# Substitutions in an antibody Fv against a Streptococcus suis regulatory protein

Target, a regulatory protein from Streptococcus suis (possibly a single domain): MNHLIVREHNSLFKIMFQDIFYISTDQENPRILNIITSDHVYRKYGSLKDIEIEAFLTFTRCHRKFLVNLEKVLSIDKQNRKLIFKNKNIRSIECSRRNFKKVEQIWDSI

Starting Fv: VH: EVQLVESGGGLVQPGGSLRLSCAASGFTYSDDDFHWVRQAPGKGLEWVASIFTDLGDTYYADSVKGRFTISADTSKNTAYLQMNSLRAEDTAVYYCARLGDVIYFVYWGQGTLVTVSS VL: DIQMTQSPSSLSASVGDRVTITCRASQSVGDILAWYQQKPGKAPKLLIYSASSLQSGVPSRFSGSRSGTDFTLTISSLQPEDFATYYCQQNDKYPLTFGQGTKVEIK

Structure prediction before any mutation:
């Protein structure tokens, strides 16, 4: 599998994993996921746990509320544990202390 | 067969405390959410609290915030609602519920009655 | 918070009647709306999810639709077992909120 299907109103969108920077839980509903791409933020029902299992080759859990595509990360701010994306319009995200070492190791090796 | 069974309801005086339990059984995989929905006699449904154990998130209705605490023991497939500083308006049947694949309340228990009265 | 306003609060109907119940959200919830049926002394039962999808085991005489923030539950031909109270509920944003209910009674 290399994509997610997202429904918005009467339309279906195919969102390729390679176009996704990160996936986050919604602030107001933890079973709604925000899928961040360069042009749009899609909303999809689901859990990070399920995406993490299905797409483990592409996404890495960096925080309890974030799955990140480390191929999209330009740099890592070690002082603040922030992942800075290759696209400057995409907000940096925080990596938890618990996950930070794993994230660094994966990012360095890809 | 899937079941949710509430327990711990009863009669309590205003200012008192009760702890409700919701035991889940028959689920073939570990679901990570529990919800409490209450219904006062002759009234409508009111969402009370939710817990998502995999995320560690809890949510409360404003009417119970600071007085009620939702928790879960995933090893026992059981959720709890600790109710403190109870008021007459908390009198209701309390239902335990869980989300289905479609993120709506597919599973409901039978309810447990809480009566707050002098 | 999102208020769900249900109308009417009660109605009387005969077996075979077409029944329409409406629910209005105070702000957009997209299609993230459910309808529940509740009979006296019983827990609610999910009928419709995502505004228009029938839950498994629900008769096809039940249907749901959306127009903007207005949602409709329709029972095309009322049956004796359909006399109950119906609730809408938005599940888009916490706090989750229900409509106040519509009691469908026998005429």
């Amino acid at each position: 599998m290399n994509h997610l299907i997202v429904r918005e109103h009467n339309s279906l969108f195919k969102i390729m994993f390679q176009d996704i920077f990160y996936i986050s839980t919604d602030q107001e509903n933890p079973r709604i996921l925000n899928i961040i791409t360069s042009d749009h933020v899609y909303r999809k029902y689901g859990s990070l746990k399920d995406i993490e299992i299905e797409a483990f080759l592409t996404f890495t859990r960096c925080h309890r509320k974030f799955l990140v595509n480390l191929e999209k990360v330009l740099s890592i701010d070690k002082q603040n544990r922030k992942l800075i994306f290759k696209n400057k319009n995409i907000r940096s995200i925080e990596c938890s202390r618990r996950n930070f070492k794993k994230v660094e190791q994966i990012w360095d090796s890809i | 067969e899937v079941q949710l069974v509430e327990s711990g309801g009863g009669l309590v005086q205003p200012g008192g405390s009760l702890r409700l339990s919701c035991a889940a059984s028959g689920f073939t995989y570990s679901d990570d959410d529990f919800h409490w929905v209450r219904q006062a006699p002759g009234k409508g449904l009111e969402w009370v609290a939710s817990i998502f154990t995999d995320l560690g998130d809890t949510y409360y209705a404003d009417s119970v915030k600071g007085r009620f605490t939702i928790s879960a023991d995933t090893s026992k497939n059981t959720a709890y609602l600790q109710m403190n500083s109870l008021r007459a308006e908390d009198t209701a049947v309390y239902y335990c519920a869980r989300l289905g694949d479609v993120i709506y309340f597919v599973y409901w228990g039978q309810g447990t009655l809480v009566t707050v009265s002098s | 918070d999102i208020q769900m306003t249900q109308s009417p609060s009660s109605l009387s109907a005969s077996v075979g009647d077409r029944v329409t119940i409406t629910c209005r959200a105070s702000q957009s919830v997209g299609d993230i709306l459910a309808w529940y049926q509740q009979k006296p002394g019983k827990a609610p039962k999910l009928l419709i999810y995502s505004a228009s999808s029938l839950q498994s085991g629900v008769p096809s005489r039940f249907s749901g639709s959306r127009s903007g923030t207005d949602f409709t539950l329709t029972i095309s031909s009322l049956q004796p077992e359909d006399f109950a109270t119906y609730y809408c509920q938005q599940n888009d944003k916490y706090p989750l909120t229900f409509g106040q209910g519509t009691k469908v009674e026998i005429k």

The site centred on the target's E28–R31 loop, flanked by strand residues T25, R43 and Y45 and the basic loop pair R64 and K65. Binder residues are marked HC (heavy chain) or LC (light chain), and unmarked residues belong to the target. Numbering is sequential along each chain. All structures and binding effects here were predicted by computation, and none was measured.

## Trial 1: HC F52D

HC F52D in CDR-H2 was predicted to diminish binding sharply. The phenylalanine had rested against P30 and R31, and without it no reliable complex emerged. Although aspartate could pair with arginine, it probably could not replace a broad ring covering nonpolar surface.

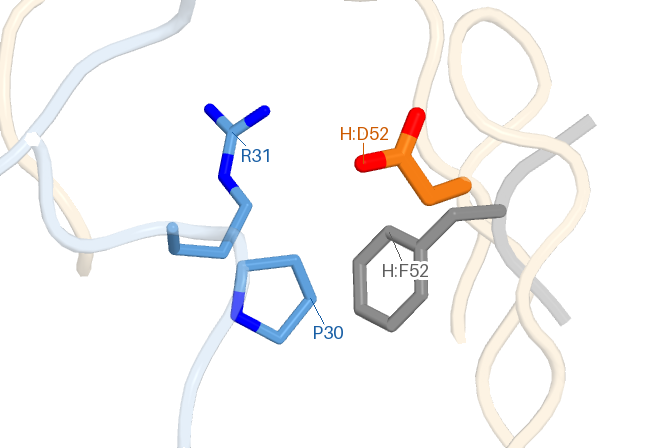
HC F52D beside target P30 and R31, with the old side chain gray, the new one orange and target residues blue. Here and below, any dashes link polar atoms that lie close in one sampled model; the text counts only contacts that most of the models share.

## Trial 2: HC Y59D

HC Y59D, also in CDR-H2, came out far behind the parent in the prediction. The tyrosine had lain against P30, whereas the variant could not be placed with confidence. A short, charged side chain was presumably a poor partner for proline's hydrocarbon ring.

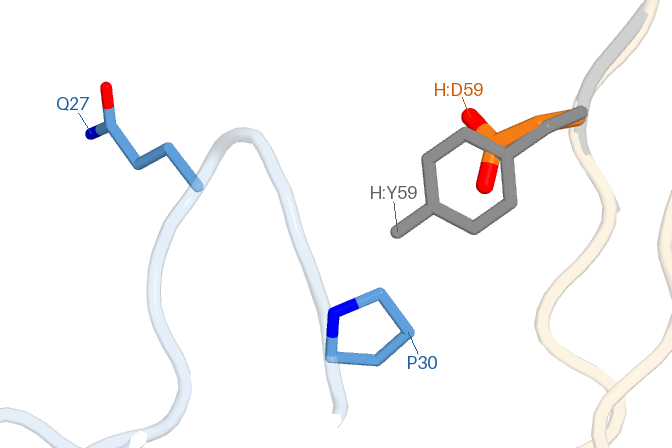
HC Y59D laid onto the parent's pose, near target Q27 and P30.

## Trial 3: LC K93S

With LC K93S in CDR-L3, the Fv was predicted to bind much more weakly. The lysine had leaned on E28 while sitting near the like-charged R43. Serine removed that potential repulsion but gave no dependable binding mode, so the long side chain beside acidic E28 may have mattered more.

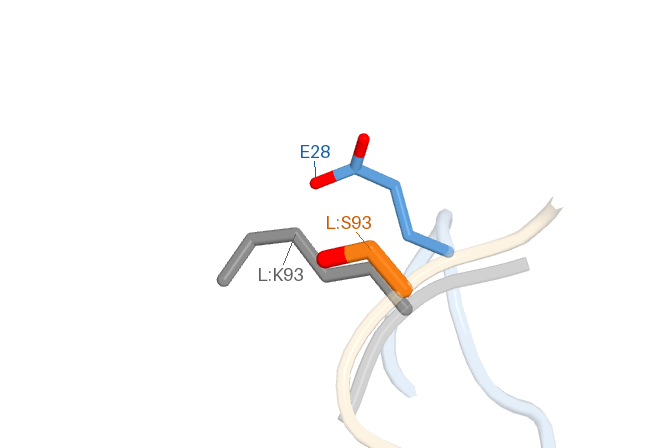
LC K93S overlaid on the parent's pose, beside target E28.

## Trial 4: HC L55W

HC L55W in CDR-H2 was computed to be strongly unfavorable. Leucine had fitted against T25 and P30 and made a backbone hydrogen bond to R64. The variant's placement was uncertain, possibly because the rigid indole was too bulky for that space.

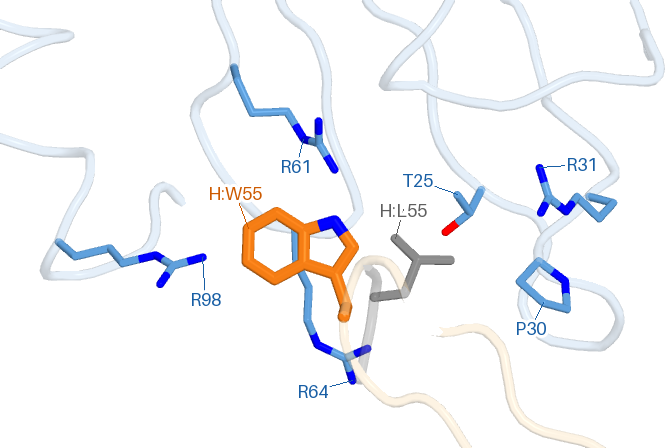
HC L55W among target T25, P30, R31, R61, R64 and R98.

## Trial 5: LC S50G

LC S50G in CDR-L2 left predicted binding essentially unchanged and was not kept. Neither residue made a lasting target contact. LC K93 no longer sat close to R43, but this brought no evident benefit.

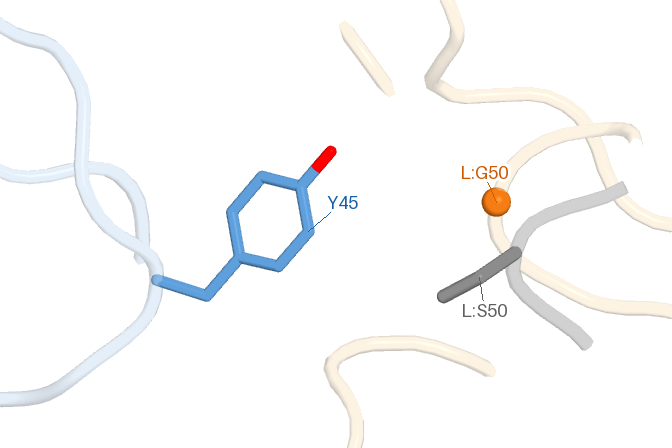
LC S50G with target Y45.

## Trial 6: HC D54K

HC D54K in CDR-H2 was expected to reduce affinity greatly. Aspartate had formed a salt bridge with R31, and reversing its charge left no trustworthy model of the complex. Lysine probably faced repulsion from this basic part of the target.

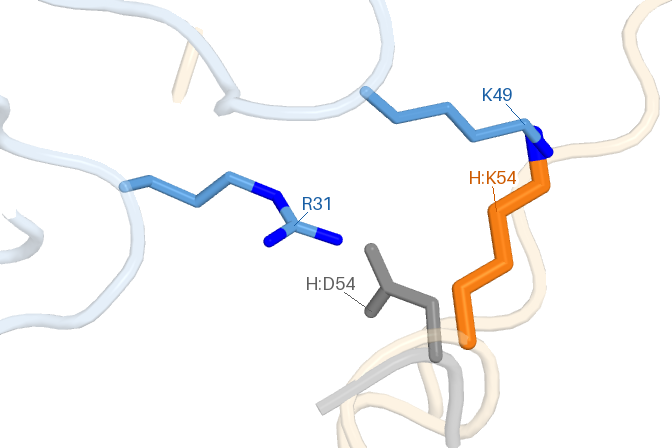
HC D54K laid onto the parent's pose, with target R31 and K49.

## Trial 7: HC L55R

The prediction put HC L55R far behind the parent. No convincing arrangement replaced leucine's contacts with T25, P30 and R64. Positive charge near R64 and K65 may have hurt, but together with the tryptophan result, this suggested a need for a compact nonpolar residue.

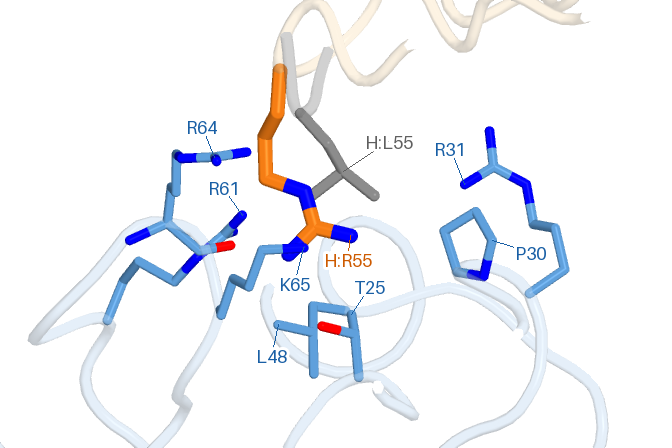
HC L55R overlaid on the parent's pose, among target residues including T25, P30, R64 and K65.

## Trial 8: HC L99F

HC L99F in CDR-H3 was predicted to diminish binding severely. Leucine had only grazed R31, yet the phenylalanine variant had no well-defined position on the target. So faint a contact did not explain the loss, though the ring may have disturbed the loop.

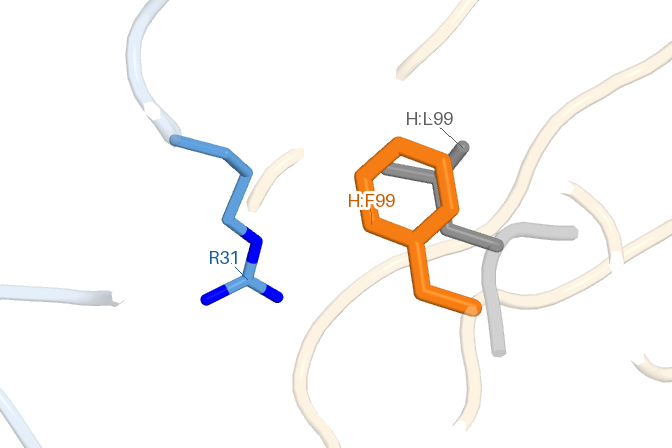
HC L99F near target R31.

## Trial 9: HC D32W

An Fv carrying HC D32W in CDR-H1 was predicted to bind far more weakly. The substitution removed a salt bridge to R31, and the modelled complex became unreliable. Tryptophan can stack on arginine, but a small acid apparently suited this spot better.

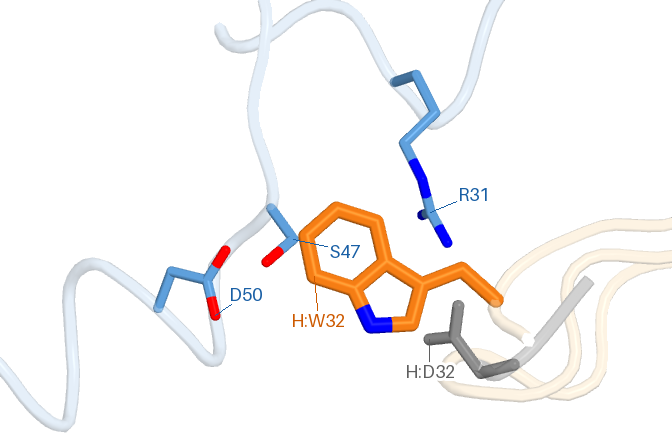
HC D32W with target R31, S47 and D50.

## Trial 10: HC D33E

HC D33E in CDR-H1 was predicted to boost binding greatly, and the variant became the parent. Aspartate had made no steady contact, while glutamate, one methylene longer, just reached R31. Elsewhere, HC D32 gained a salt bridge with K49, and LC K93 lost its proximity to R43. Better placement of charge was a plausible cause, since the light touch alone hardly explained the gain.

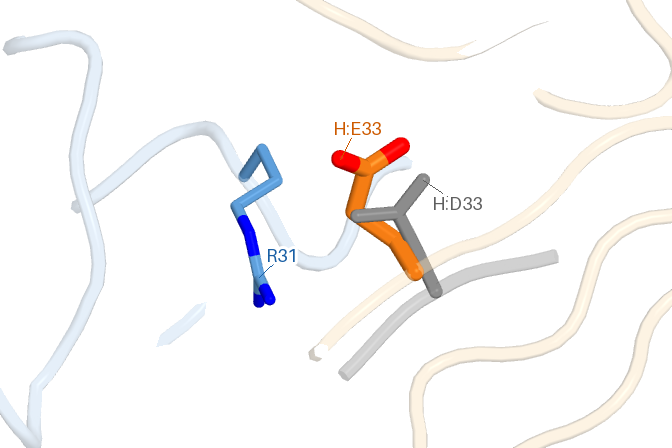
HC D33E near target R31.

## Trial 11: LC D92H

LC D92H in CDR-L3 was computed to be highly unfavorable. Aspartate had supplied a salt bridge to R43 and a backbone hydrogen bond to N29. The variant yielded no credible complex, perhaps because mostly neutral histidine could not replace the charge pairing.

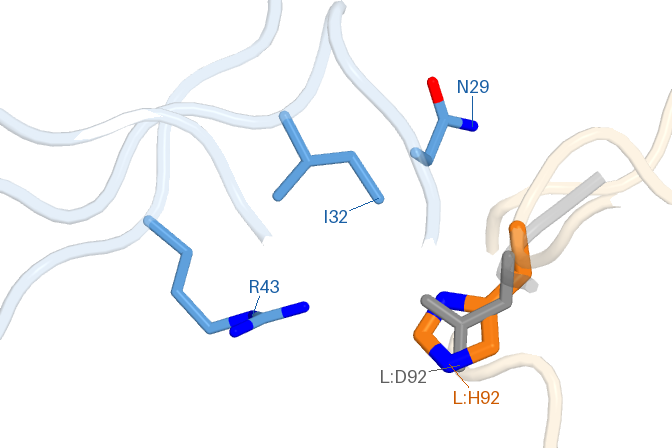
LC D92H with target N29, I32 and R43.

## Trial 12: LC I32V

LC I32V in CDR-L1 came out level with the parent in the prediction, so isoleucine stayed. Both branched side chains nestled against Y45, suggesting that the extra carbon contributed little.

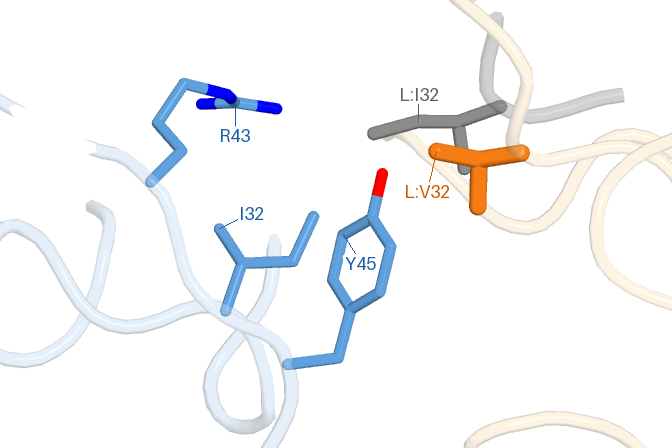
LC I32V beside target I32, R43 and Y45.

## Trial 13: LC N91R

LC N91R in CDR-L3 was expected to reduce affinity steeply. Arginine kept the backbone hydrogen bond to N29 and added both packing and a hydrogen bond with Y45, while HC E33 gained a salt bridge to R31. However, LC I32 lost Y45, and HC I103 lost target R31 and I32. The long side chain seemingly displaced nonpolar packing worth more than the new contacts.

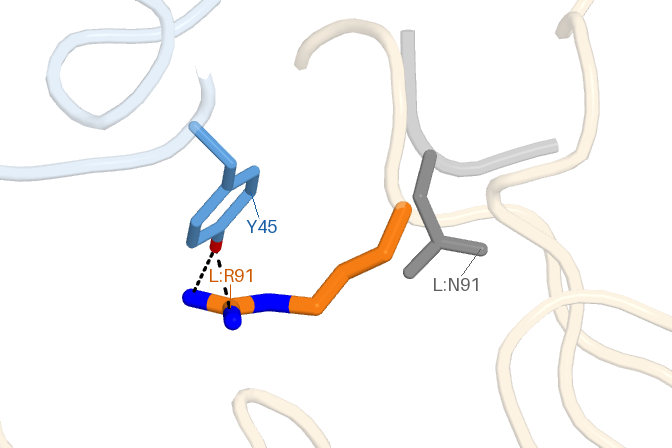
LC N91R beside target Y45.

## Trial 14: HC D57L

HC D57L in CDR-H2 came out far behind in the prediction. Leucine exchanged a salt bridge with R64 for contact with P30, and HC D32 switched its salt bridge from K49 to R31. The added nonpolar contact probably could not compensate for losing an acid beside R64 and K65.

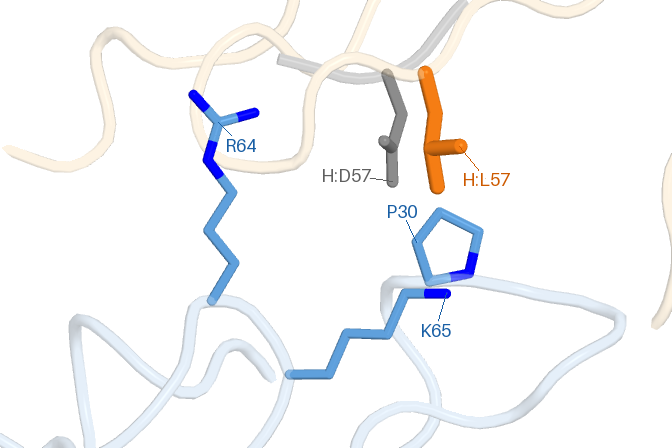
HC D57L with target P30, R64 and K65.

## Trial 15: HC I103L

With HC I103L in CDR-H3, the Fv was predicted to bind more tightly, and the substitution was carried forward. Isoleucine had touched target R31, I32 and Y45. Leucine covered R31, Y45 and G46 and added a backbone hydrogen bond to Y45.

Elsewhere, HC L99 settled against R31, HC Y104 met Y45, and LC D31 formed a salt bridge with R7. The salt bridges from HC D54 to R31 and HC D57 to R64 disappeared, as did LC K93's contact with E28. Moving the side chain's branch point apparently let the interface reseat for a net gain.

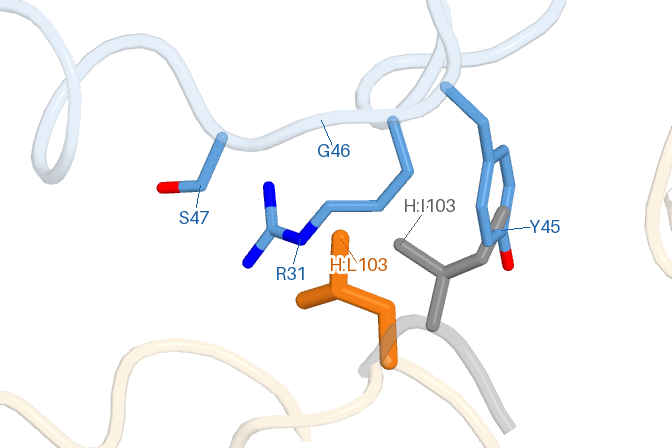
HC I103L with target R31, Y45, G46 and S47, the old binder laid onto the new pose.

## Trial 16: HC Y59F

HC Y59F was expected to enhance affinity, and it joined the parent. Both rings lay against E28 and P30, but with the hydroxyl gone, HC L55 gained contact with K65 and HC D57 with P30. Given the earlier aspartate result, the ring seemed to be the useful part, and dropping the hydroxyl may have let CDR-H2 sit closer.

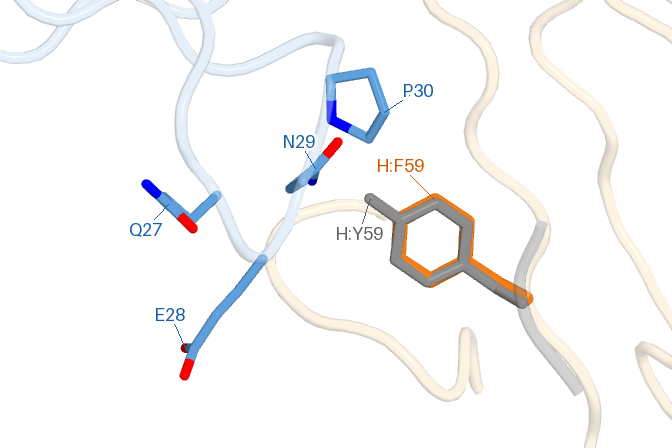
HC Y59F beside target Q27, E28, N29 and P30.

## Trial 17: HC D54S

HC D54S was predicted to diminish binding drastically. By then the aspartate merely brushed R64, yet serine left the binding mode unresolved. Direct contacts did not explain this. Since lysine also fared badly, the acid may have offered longer-range attraction or supported the loop's shape.

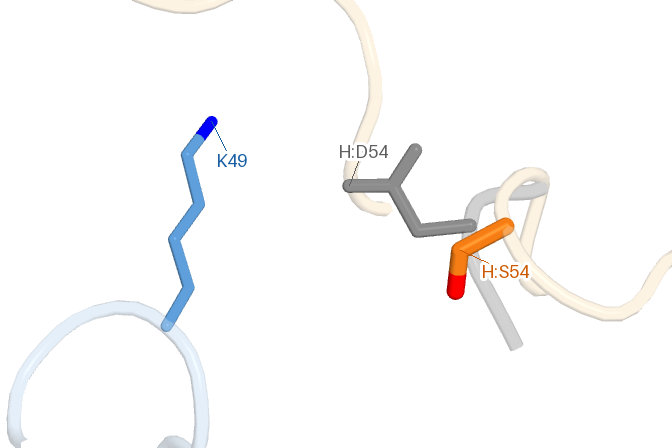
HC D54S laid onto the parent's pose, with target K49.

## The final design and what the target wanted

The best design combined HC D33E, HC Y59F and HC I103L. It came out far ahead of the start in the prediction, with a confidently modelled interface.

Final Fv: VH: EVQLVESGGGLVQPGGSLRLSCAASGFTYSDDEFHWVRQAPGKGLEWVASIFTDLGDTFYADSVKGRFTISADTSKNTAYLQMNSLRAEDTAVYYCARLGDVLYFVYWGQGTLVTVSS VL: DIQMTQSPSSLSASVGDRVTITCRASQSVGDILAWYQQKPGKAPKLLIYSASSLQSGVPSRFSGSRSGTDFTLTISSLQPEDFATYYCQQNDKYPLTFGQGTKVEIK

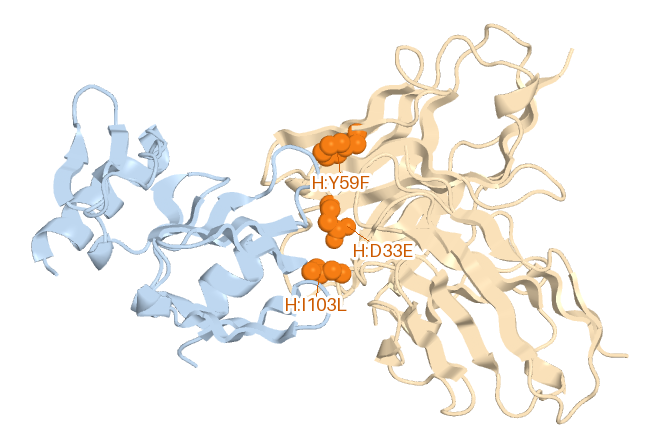
The final complex, with the target pale blue, the binder pale orange and the substituted side chains as orange spheres.

The predictions favored close nonpolar packing around P30, R31 and Y45. That meant aromatic rings at HC 52 and HC 59, preferably phenylalanine at the latter, leucines at HC 55, HC 99 and HC 103, and isoleucine or valine at LC 32.

Around that core, they favored acids facing the target's basic residues. In the final model, HC D32 paired with R31, HC D57 with K65, LC D31 with R7 and LC D92 with R43. HC E33 and HC D54 mattered despite sparse contacts, and LC N91 and LC K93 were preferred to the replacements tried.

The changes to avoid, by these predictions, were removing the tested acids, trading rings for aspartate, and putting larger residues at HC 55, HC 99 or LC 91. Every predicted gain came from a small adjustment that preserved the side chain's general character.